Designing a nanobody against a tetratricopeptide repeat protein

The nanobody covered a mostly helical surface of its target, a tetratricopeptide repeat protein. Alanines left room there for side chains to lie close to a helix, a valine and an isoleucine formed a hydrophobic patch, and acidic residues and a short loop offered polar partners. All structures and binding effects described here were predicted by computation, not measured.

Target sequence: MITEEKKRVLELFAEGRKLYKLMKFAEASERFAAALAIDPSDGPAKVYLDRCDTYVIDPPDEDWDGVFVMKHK

Starting nanobody: EVQLVESGGGLVQPGGSLTLSCAASGSTSGINLMAWYRQAPGKKRELVAGIYLGVVTKYMDSVKGRFTISRDNAKNSVYLQMNSLRAEDTAVYYCAALKASGGNKLYWGQGTLVTVSS

Predicted structure:
């Protein structure tokens, strides 16, 4: 069973991933952060928000293929 | 245009506490995500804590349980309560605000120095 809140989290995550692949990291981060505001335990949204935090400061090259390179723990 | 002003830095002994403040002014509509970063001498700037509106989104591992980020949404002000300070926390602390409309626009303050030393 998917709750109304979980459905919203999944929708926000999907929107965030679209924006992420377009390298719109600020907009993507707002989607992932909004998902975490509804469900703070959502692991996938937390991972992507962490990636956005990295890429906003240190963006990938313009030829980036969408694969995150883990640079911190 | 957004201006961020940090305050509250200073010299403190190990085990001590400081509260950092950051006030945002100017065109602050559309700023939902705010954060504290820090930069120690010779190191890259790193995220310390983030907050979305009023919900904490992240703490770096080394500060969990010691630092608390909070936000006054009415004022677009963000705070960092730092307890149990260690020498490794010595850095210039920067407030950051993310304004997503119209692209990836990240605003920075000038920074406030925190020195943890005997």
């Amino acid at each position: 069973m998917i709750t109304e809140e979980k459905k919203r989290v999944l929708e926000l995550f999907a929107e965030g991933r679209k924006l992420y692949k377009l390298m719109k990291f600020a907009e993507a981060s707002e989607r992932f952060a909004a998902a975490l505001a509804i469900d703070p335990s959502d692991g996938p949204a937390k991972v992507y928000l962490d990636r956005c935090d990295t890429y906003v400061i240190d963006p990938p090259d313009e030829d980036w293929d969408g694969v995150f390179v883990m640079k911190h723990k | 245009e957004v201006q961020l002003v940090e305050s509250g830095g200073g010299l403190v002994q190990p085990g001590g506490s400081l509260t950092l403040s950051c006030a945002a002014s100017g065109s602050t509509s559309g700023i939902n995500l705010m954060a504290w970063y820090r930069q120690a001498p010779g190191k890259k700037r790193e995220l310390v804590a983030g907050i979305y509106l009023g919900v904490v989104t992240k703490y770096m591992d080394s500060v969990k349980g010691r630092f608390t980020i909070s936000r006054d949404n009415a004022k677009n002000s963000v705070y960092l309560q730092m307890n149990s300070l260690r020498a490794e926390d010595t850095a210039v602390y920067y407030c950051a605000a993310l304004k997503a409309s119209g692209g990836n626009k990240l605003y920075w303050g000038q920074g406030t120095l925190v020195t943890v030393s005997s």

Residues are numbered sequentially along each chain, not by an antibody scheme. Each variant was made from, and compared with, the best design up to that point, called the parent sequence.

1. The mutation Y52→F, in the binder's CDR2 loop, weakened the modelled interaction. The tyrosine had lain against target E30, A33, A34 and A37, whereas the variant could not be placed reliably on the target. Phenylalanine keeps the ring and lacks only the hydroxyl, so that group probably mattered, although the parent's contacts showed no hydrogen bond to explain why.

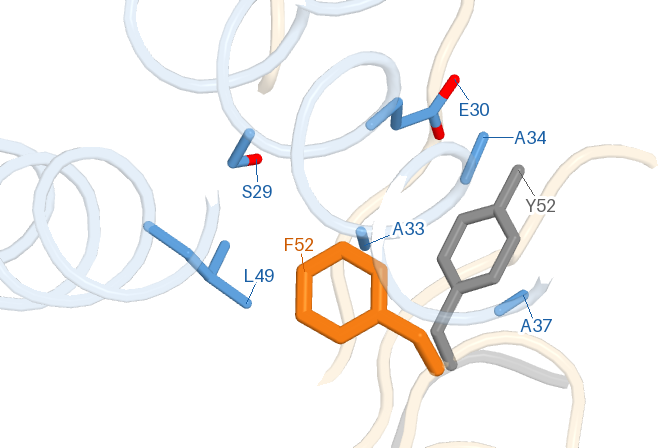
Y52→F laid onto the parent's pose, with the old side chain in gray, the new one in orange and target residues, including E30, A33, A34 and A37, in blue. Each close-up shows one of several predicted models, with close polar atoms joined by dashes; a bond that most other predictions lack is treated as absent in the text.

2. With K58→H, also in CDR2, the modelled interaction got weaker. The lysine had rested against target D50 and formed a salt bridge with it; no dependable arrangement emerged for the variant. Histidine is shorter and mostly uncharged at neutral pH, which likely made it a poor partner for the aspartate.

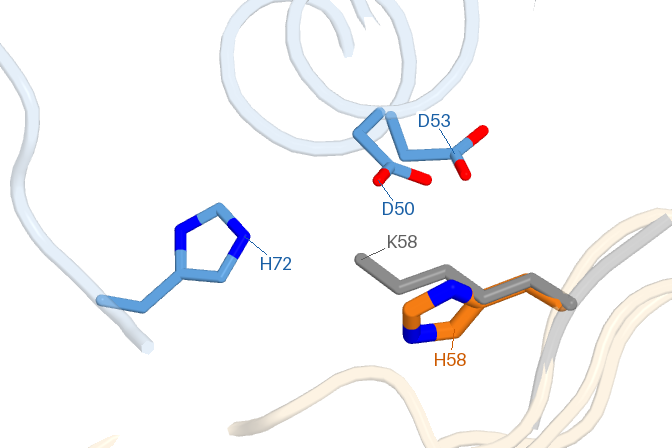
K58→H overlaid on the parent's pose, beside target D50, D53 and H72.

3. In CDR3, N104→R gave a weaker predicted interaction. The asparagine had touched target K24 and A26 and hydrogen-bonded to the backbone of F25 and A26. The variant's placement was uncertain, but a long arginine plausibly could not present its polar groups where the compact amide had fitted.

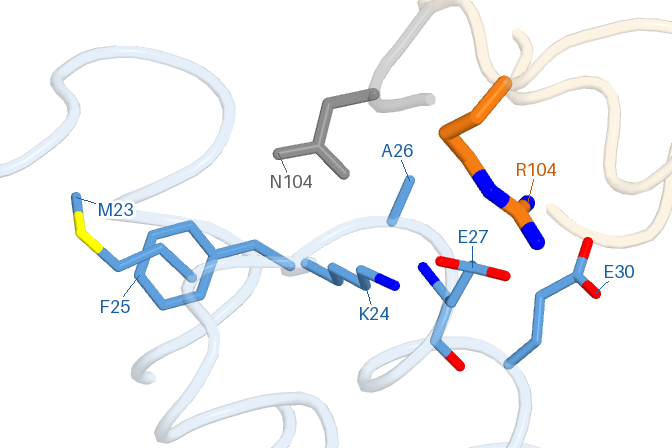
N104→R on the parent's pose, with target residues M23 to E27 and E30.

4. The modelled interaction weakened when K58→Y put an aromatic ring in CDR2. The complex was too uncertain to assign new contacts. Tyrosine can donate a hydrogen bond but has no positive charge, so, like histidine, it suggested that the salt bridge to target D50 was hard to replace.

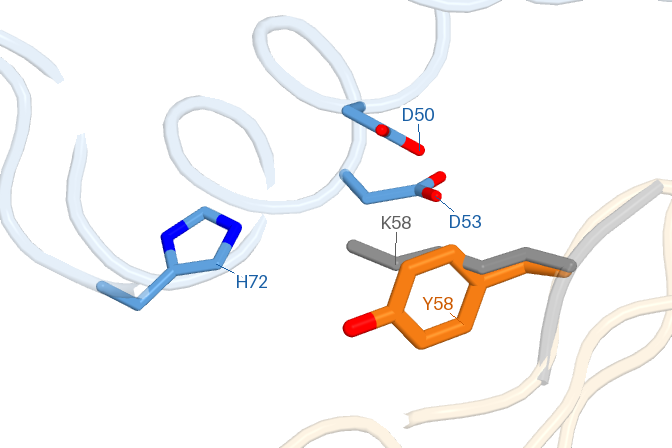
K58→Y superimposed on the parent's pose, near target D50, D53 and H72.

5. Together, L33→V in CDR1 and L106→R in CDR3 made the computed interaction weaker. Binder L33 had contacted target S29, and binder L106 had contacted target V56; the variant had no well-defined position. Valine may have reached too little, or arginine may have put charge against a hydrophobic surface, but the effects could not be separated.

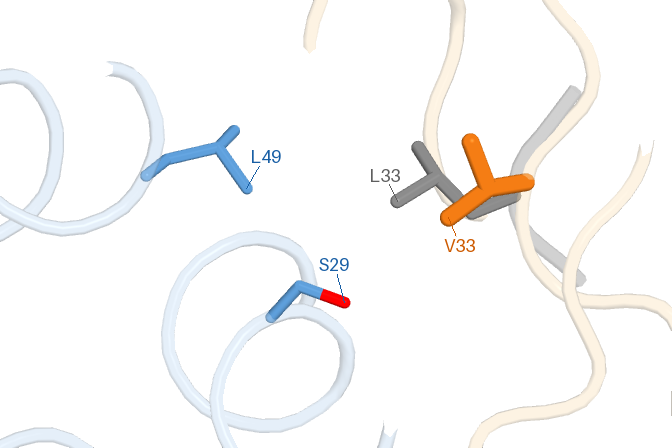
L33→V laid onto the parent's pose, with target S29 and L49.

6. Trimming a CDR3 side chain through A100→G weakened the predicted interaction. The alanine had only grazed target E30, so lost contact explained little, and the variant yielded no trustworthy complex. Glycine allows more backbone conformations and may have loosened the loop.

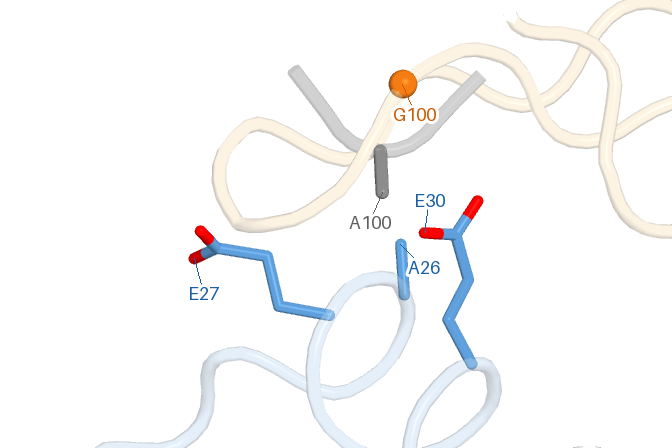
A100→G on the parent's pose, near target A26, E27 and E30.

7. For Y52→L, the modelled interaction was weaker than the parent's. Where the binder then sat was unclear. Leucine is hydrophobic but lacks both the hydroxyl and the flat ring that had covered target A33, A34 and A37. Taken with the phenylalanine result, this suggested that hydrophobicity alone was not enough here.

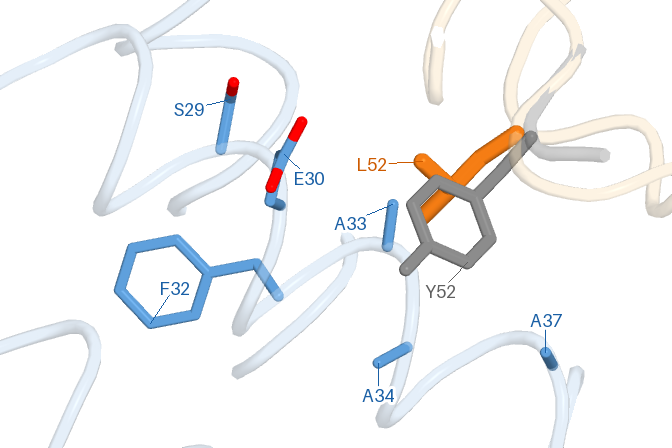
Y52→L overlaid on the parent's pose, with target residues including E30, A33, A34 and A37.

8. The CDR3 mutation L106→Y left the modelled interaction essentially unchanged. Tyrosine kept the leucine's contact with target V56, reached target A26 and hydrogen-bonded to target S29. The added contacts brought no net gain, perhaps because burying a hydroxyl costs it its bonds to water. The mutation was not carried forward.

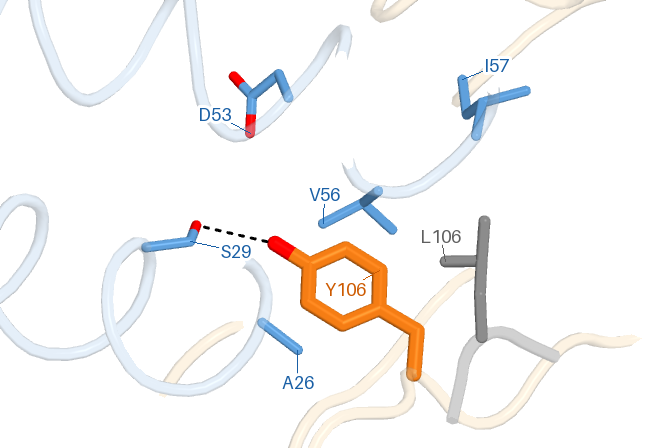
L106→Y among target A26, S29, D53, V56 and I57.

9. Combining N32→L in CDR1 with A100→S in CDR3 produced a weaker predicted interaction. Both original residues had merely brushed target E30, and the variant could not be positioned with confidence. The contacts did not explain the loss, nor could either mutation be singled out.

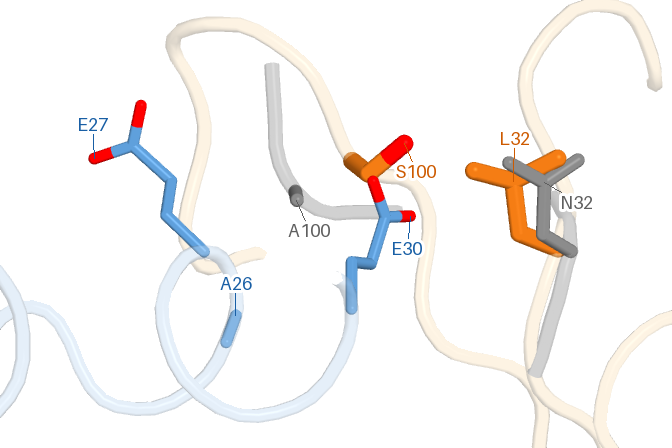
N32→L and A100→S on the parent's pose, beside target A26, E27 and E30.

10. After A100→H, the computed interaction got weaker. No reliable complex showed what replaced the alanine's faint contact with target E30. A ring may have been difficult to accommodate in this part of CDR3, although the glycine result indicated that smallness alone was insufficient.

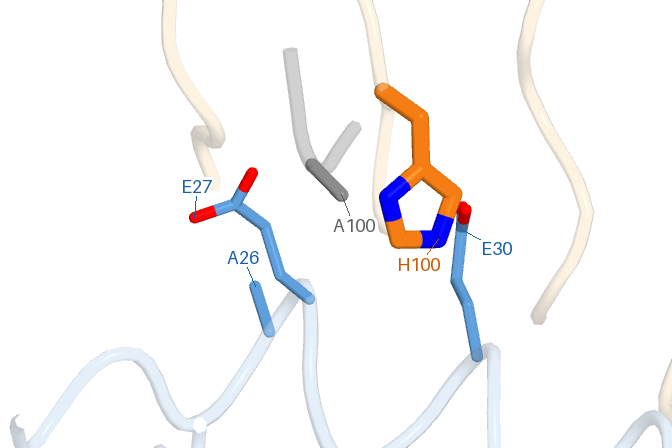
A100→H superimposed on the parent's pose, with target A26, E27 and E30.

11. Introducing L33→S in CDR1 weakened the modelled interaction. The leucine had leaned on target S29, while the variant's contacts remained unresolved. Serine is smaller and polar, so it probably gave up useful packing, an interpretation consistent with the earlier pair containing valine.

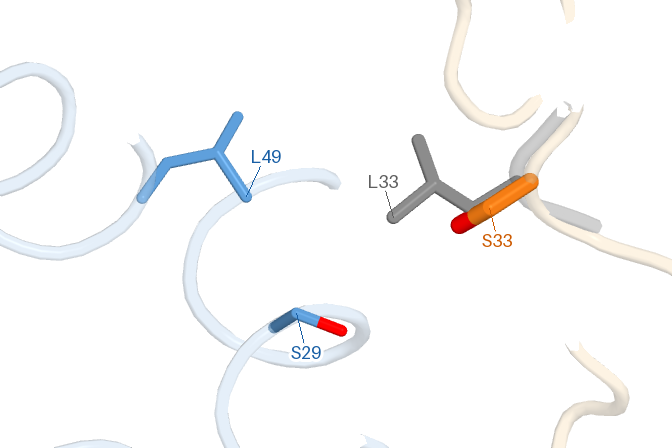
L33→S laid onto the parent's pose, near target S29 and L49.

12. A variant carrying T57→F in CDR2 and A100→F in CDR3 had a weaker predicted interaction. Binder T57 had sat against target A33, and binder A100 had skimmed target E30. Either bulky ring might have crowded the interface, but with paired mutations and no credible placement, the cause stayed open.

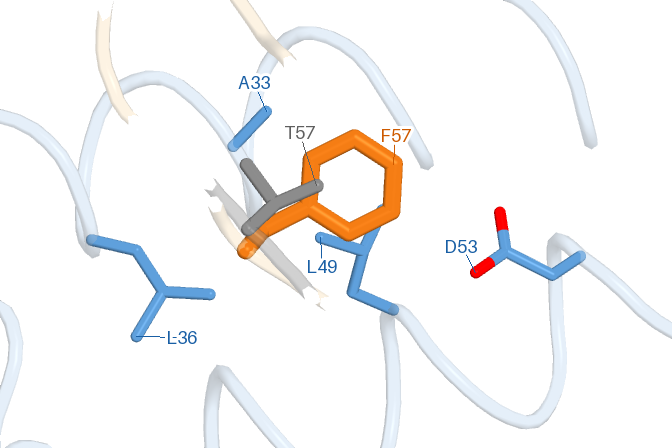
T57→F on the parent's pose, with target A33, L36, L49 and D53.

13. When K58→H was paired with N104→L, the modelled interaction weakened. The binder's position became uncertain. The histidine had already been unfavorable alone, and a leucine side chain cannot make the asparagine's hydrogen bonds to the backbone of target F25 and A26. Both may have contributed, but the leucine's share was unknown.

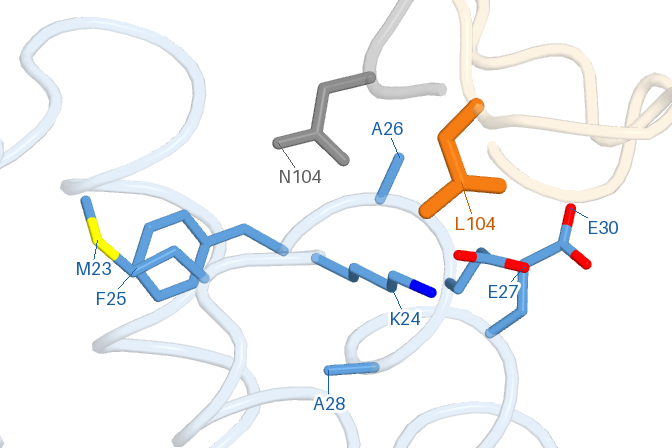
N104→L overlaid on the parent's pose, beside target M23 to A28 and E30.

14. With N32→G in CDR1 and G102→H in CDR3, the modelled interaction got much stronger. Binder position 32 still only grazed target E30, and position 102 had no steady target contact before or after. The binder as a whole shifted, however. Its Y52 left target A34, gained contact with target L49 and hydrogen-bonded to target D53; its L53 met target E30, and its V55 lost target A37. Altered loop conformations may have allowed this fit, though neither mutation could be credited alone. The variant became the parent sequence.

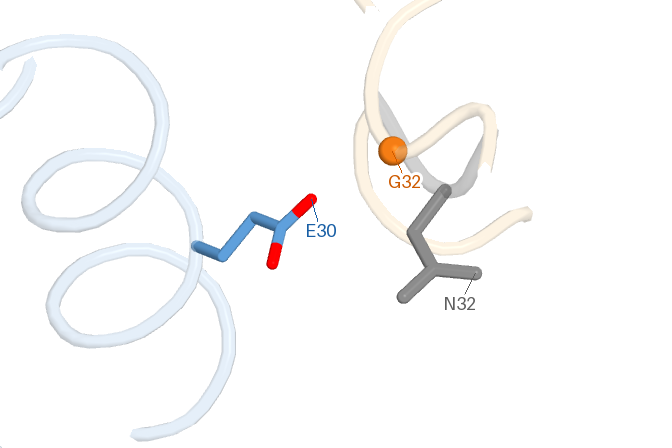
N32→G beside target E30.

15. On this new parent, G32→F strengthened the predicted interaction. Whereas glycine had scarcely reached target E30, phenylalanine packed against target A26, S29 and E30. Covering this stretch of helix with a broad ring apparently outweighed the contacts lost between binder L53 and target E30 and between binder A100 and target A26. Leucine had been tried here only alongside another mutation and before the shift, so it offered no direct comparison. The phenylalanine was carried forward with H102.

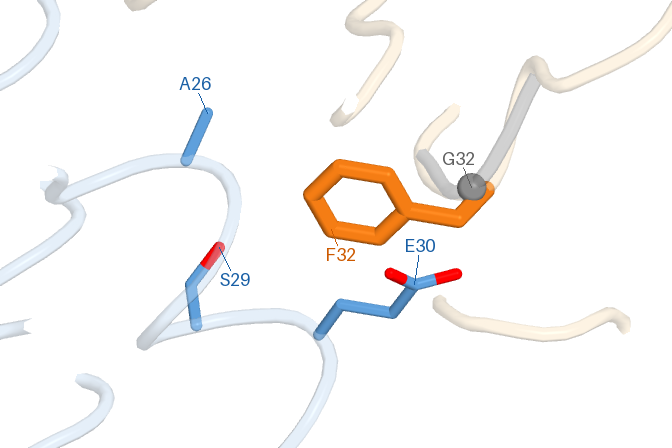
G32→F with target A26, S29 and E30.

16. The computed interaction became much weaker with K99→P in CDR3. The lysine had made only glancing contact with target A26, too little to explain so large a loss, and the variant could not be placed reliably. Proline restricts the backbone and removes its amide hydrogen, so it may have distorted the loop carrying binder L98, N104 and L106.

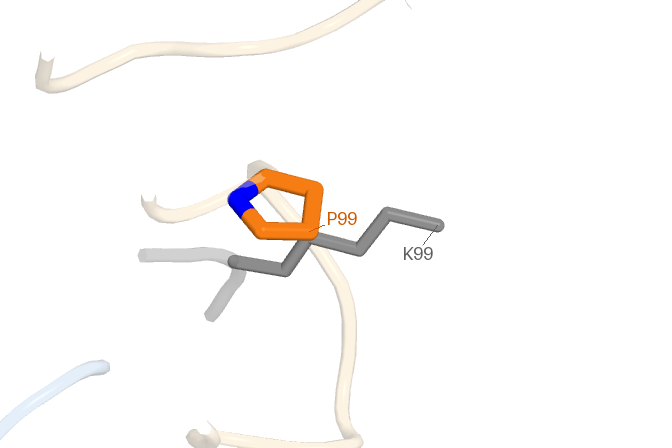
K99→P in close-up, with no target residue near enough to be drawn.

17. Removing a CDR3 amide through N104→G greatly weakened the modelled interaction. In the parent, the asparagine had packed against target F25 and hydrogen-bonded to the backbone of target M23, F25 and A26; glycine only brushed A26. Binder L106 also lost target V56, while binder A100 gained contact with target E30. The asparagine therefore seemed both to hold the target backbone and to position the surrounding loop.

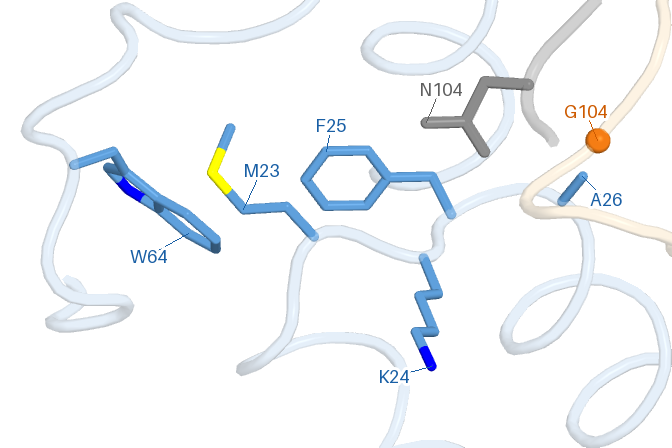
N104→G with target M23, K24, F25, A26 and W64.

The best design was variant 15, which differed from the start by N32→F and G102→H. Its modelled interaction was much stronger than the starting nanobody's, and its interface was predicted with confidence.

Final sequence: EVQLVESGGGLVQPGGSLTLSCAASGSTSGIFLMAWYRQAPGKKRELVAGIYLGVVTKYMDSVKGRFTISRDNAKNSVYLQMNSLRAEDTAVYYCAALKASHGNKLYWGQGTLVTVSS

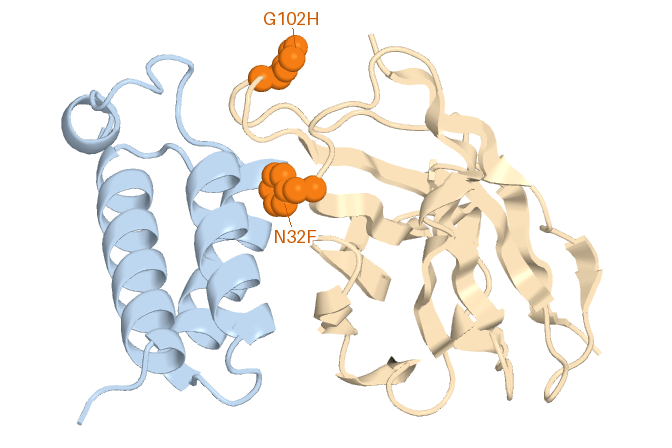
The whole final complex, with the target in pale blue, the binder in pale orange and the changed binder side chains, F32 and H102, as orange spheres.

On this target, the predictions favored specific polar partners set among hydrophobic contacts. Binder position 104 was best served by asparagine against the target backbone, position 58 by a positive lysine beside target D50 and D53, and position 52 by a tyrosine that packed against target A33 and L49 and hydrogen-bonded to D53. At binder position 32, they favored phenylalanine over target A26, S29 and E30, in the presence of H102, whose own contribution was never isolated. Binder L98 and L106 covered target V56, and framework Y37 and W108 covered target I57, although of these only L106 was varied, and it tolerated tyrosine.

The predictions also favored keeping leucine at binder position 33 and alanine at 100. They argued against removing the hydroxyl at 52, the charge at 58 or the amide at 104, and against putting proline at 99, even though that position hardly touched the target.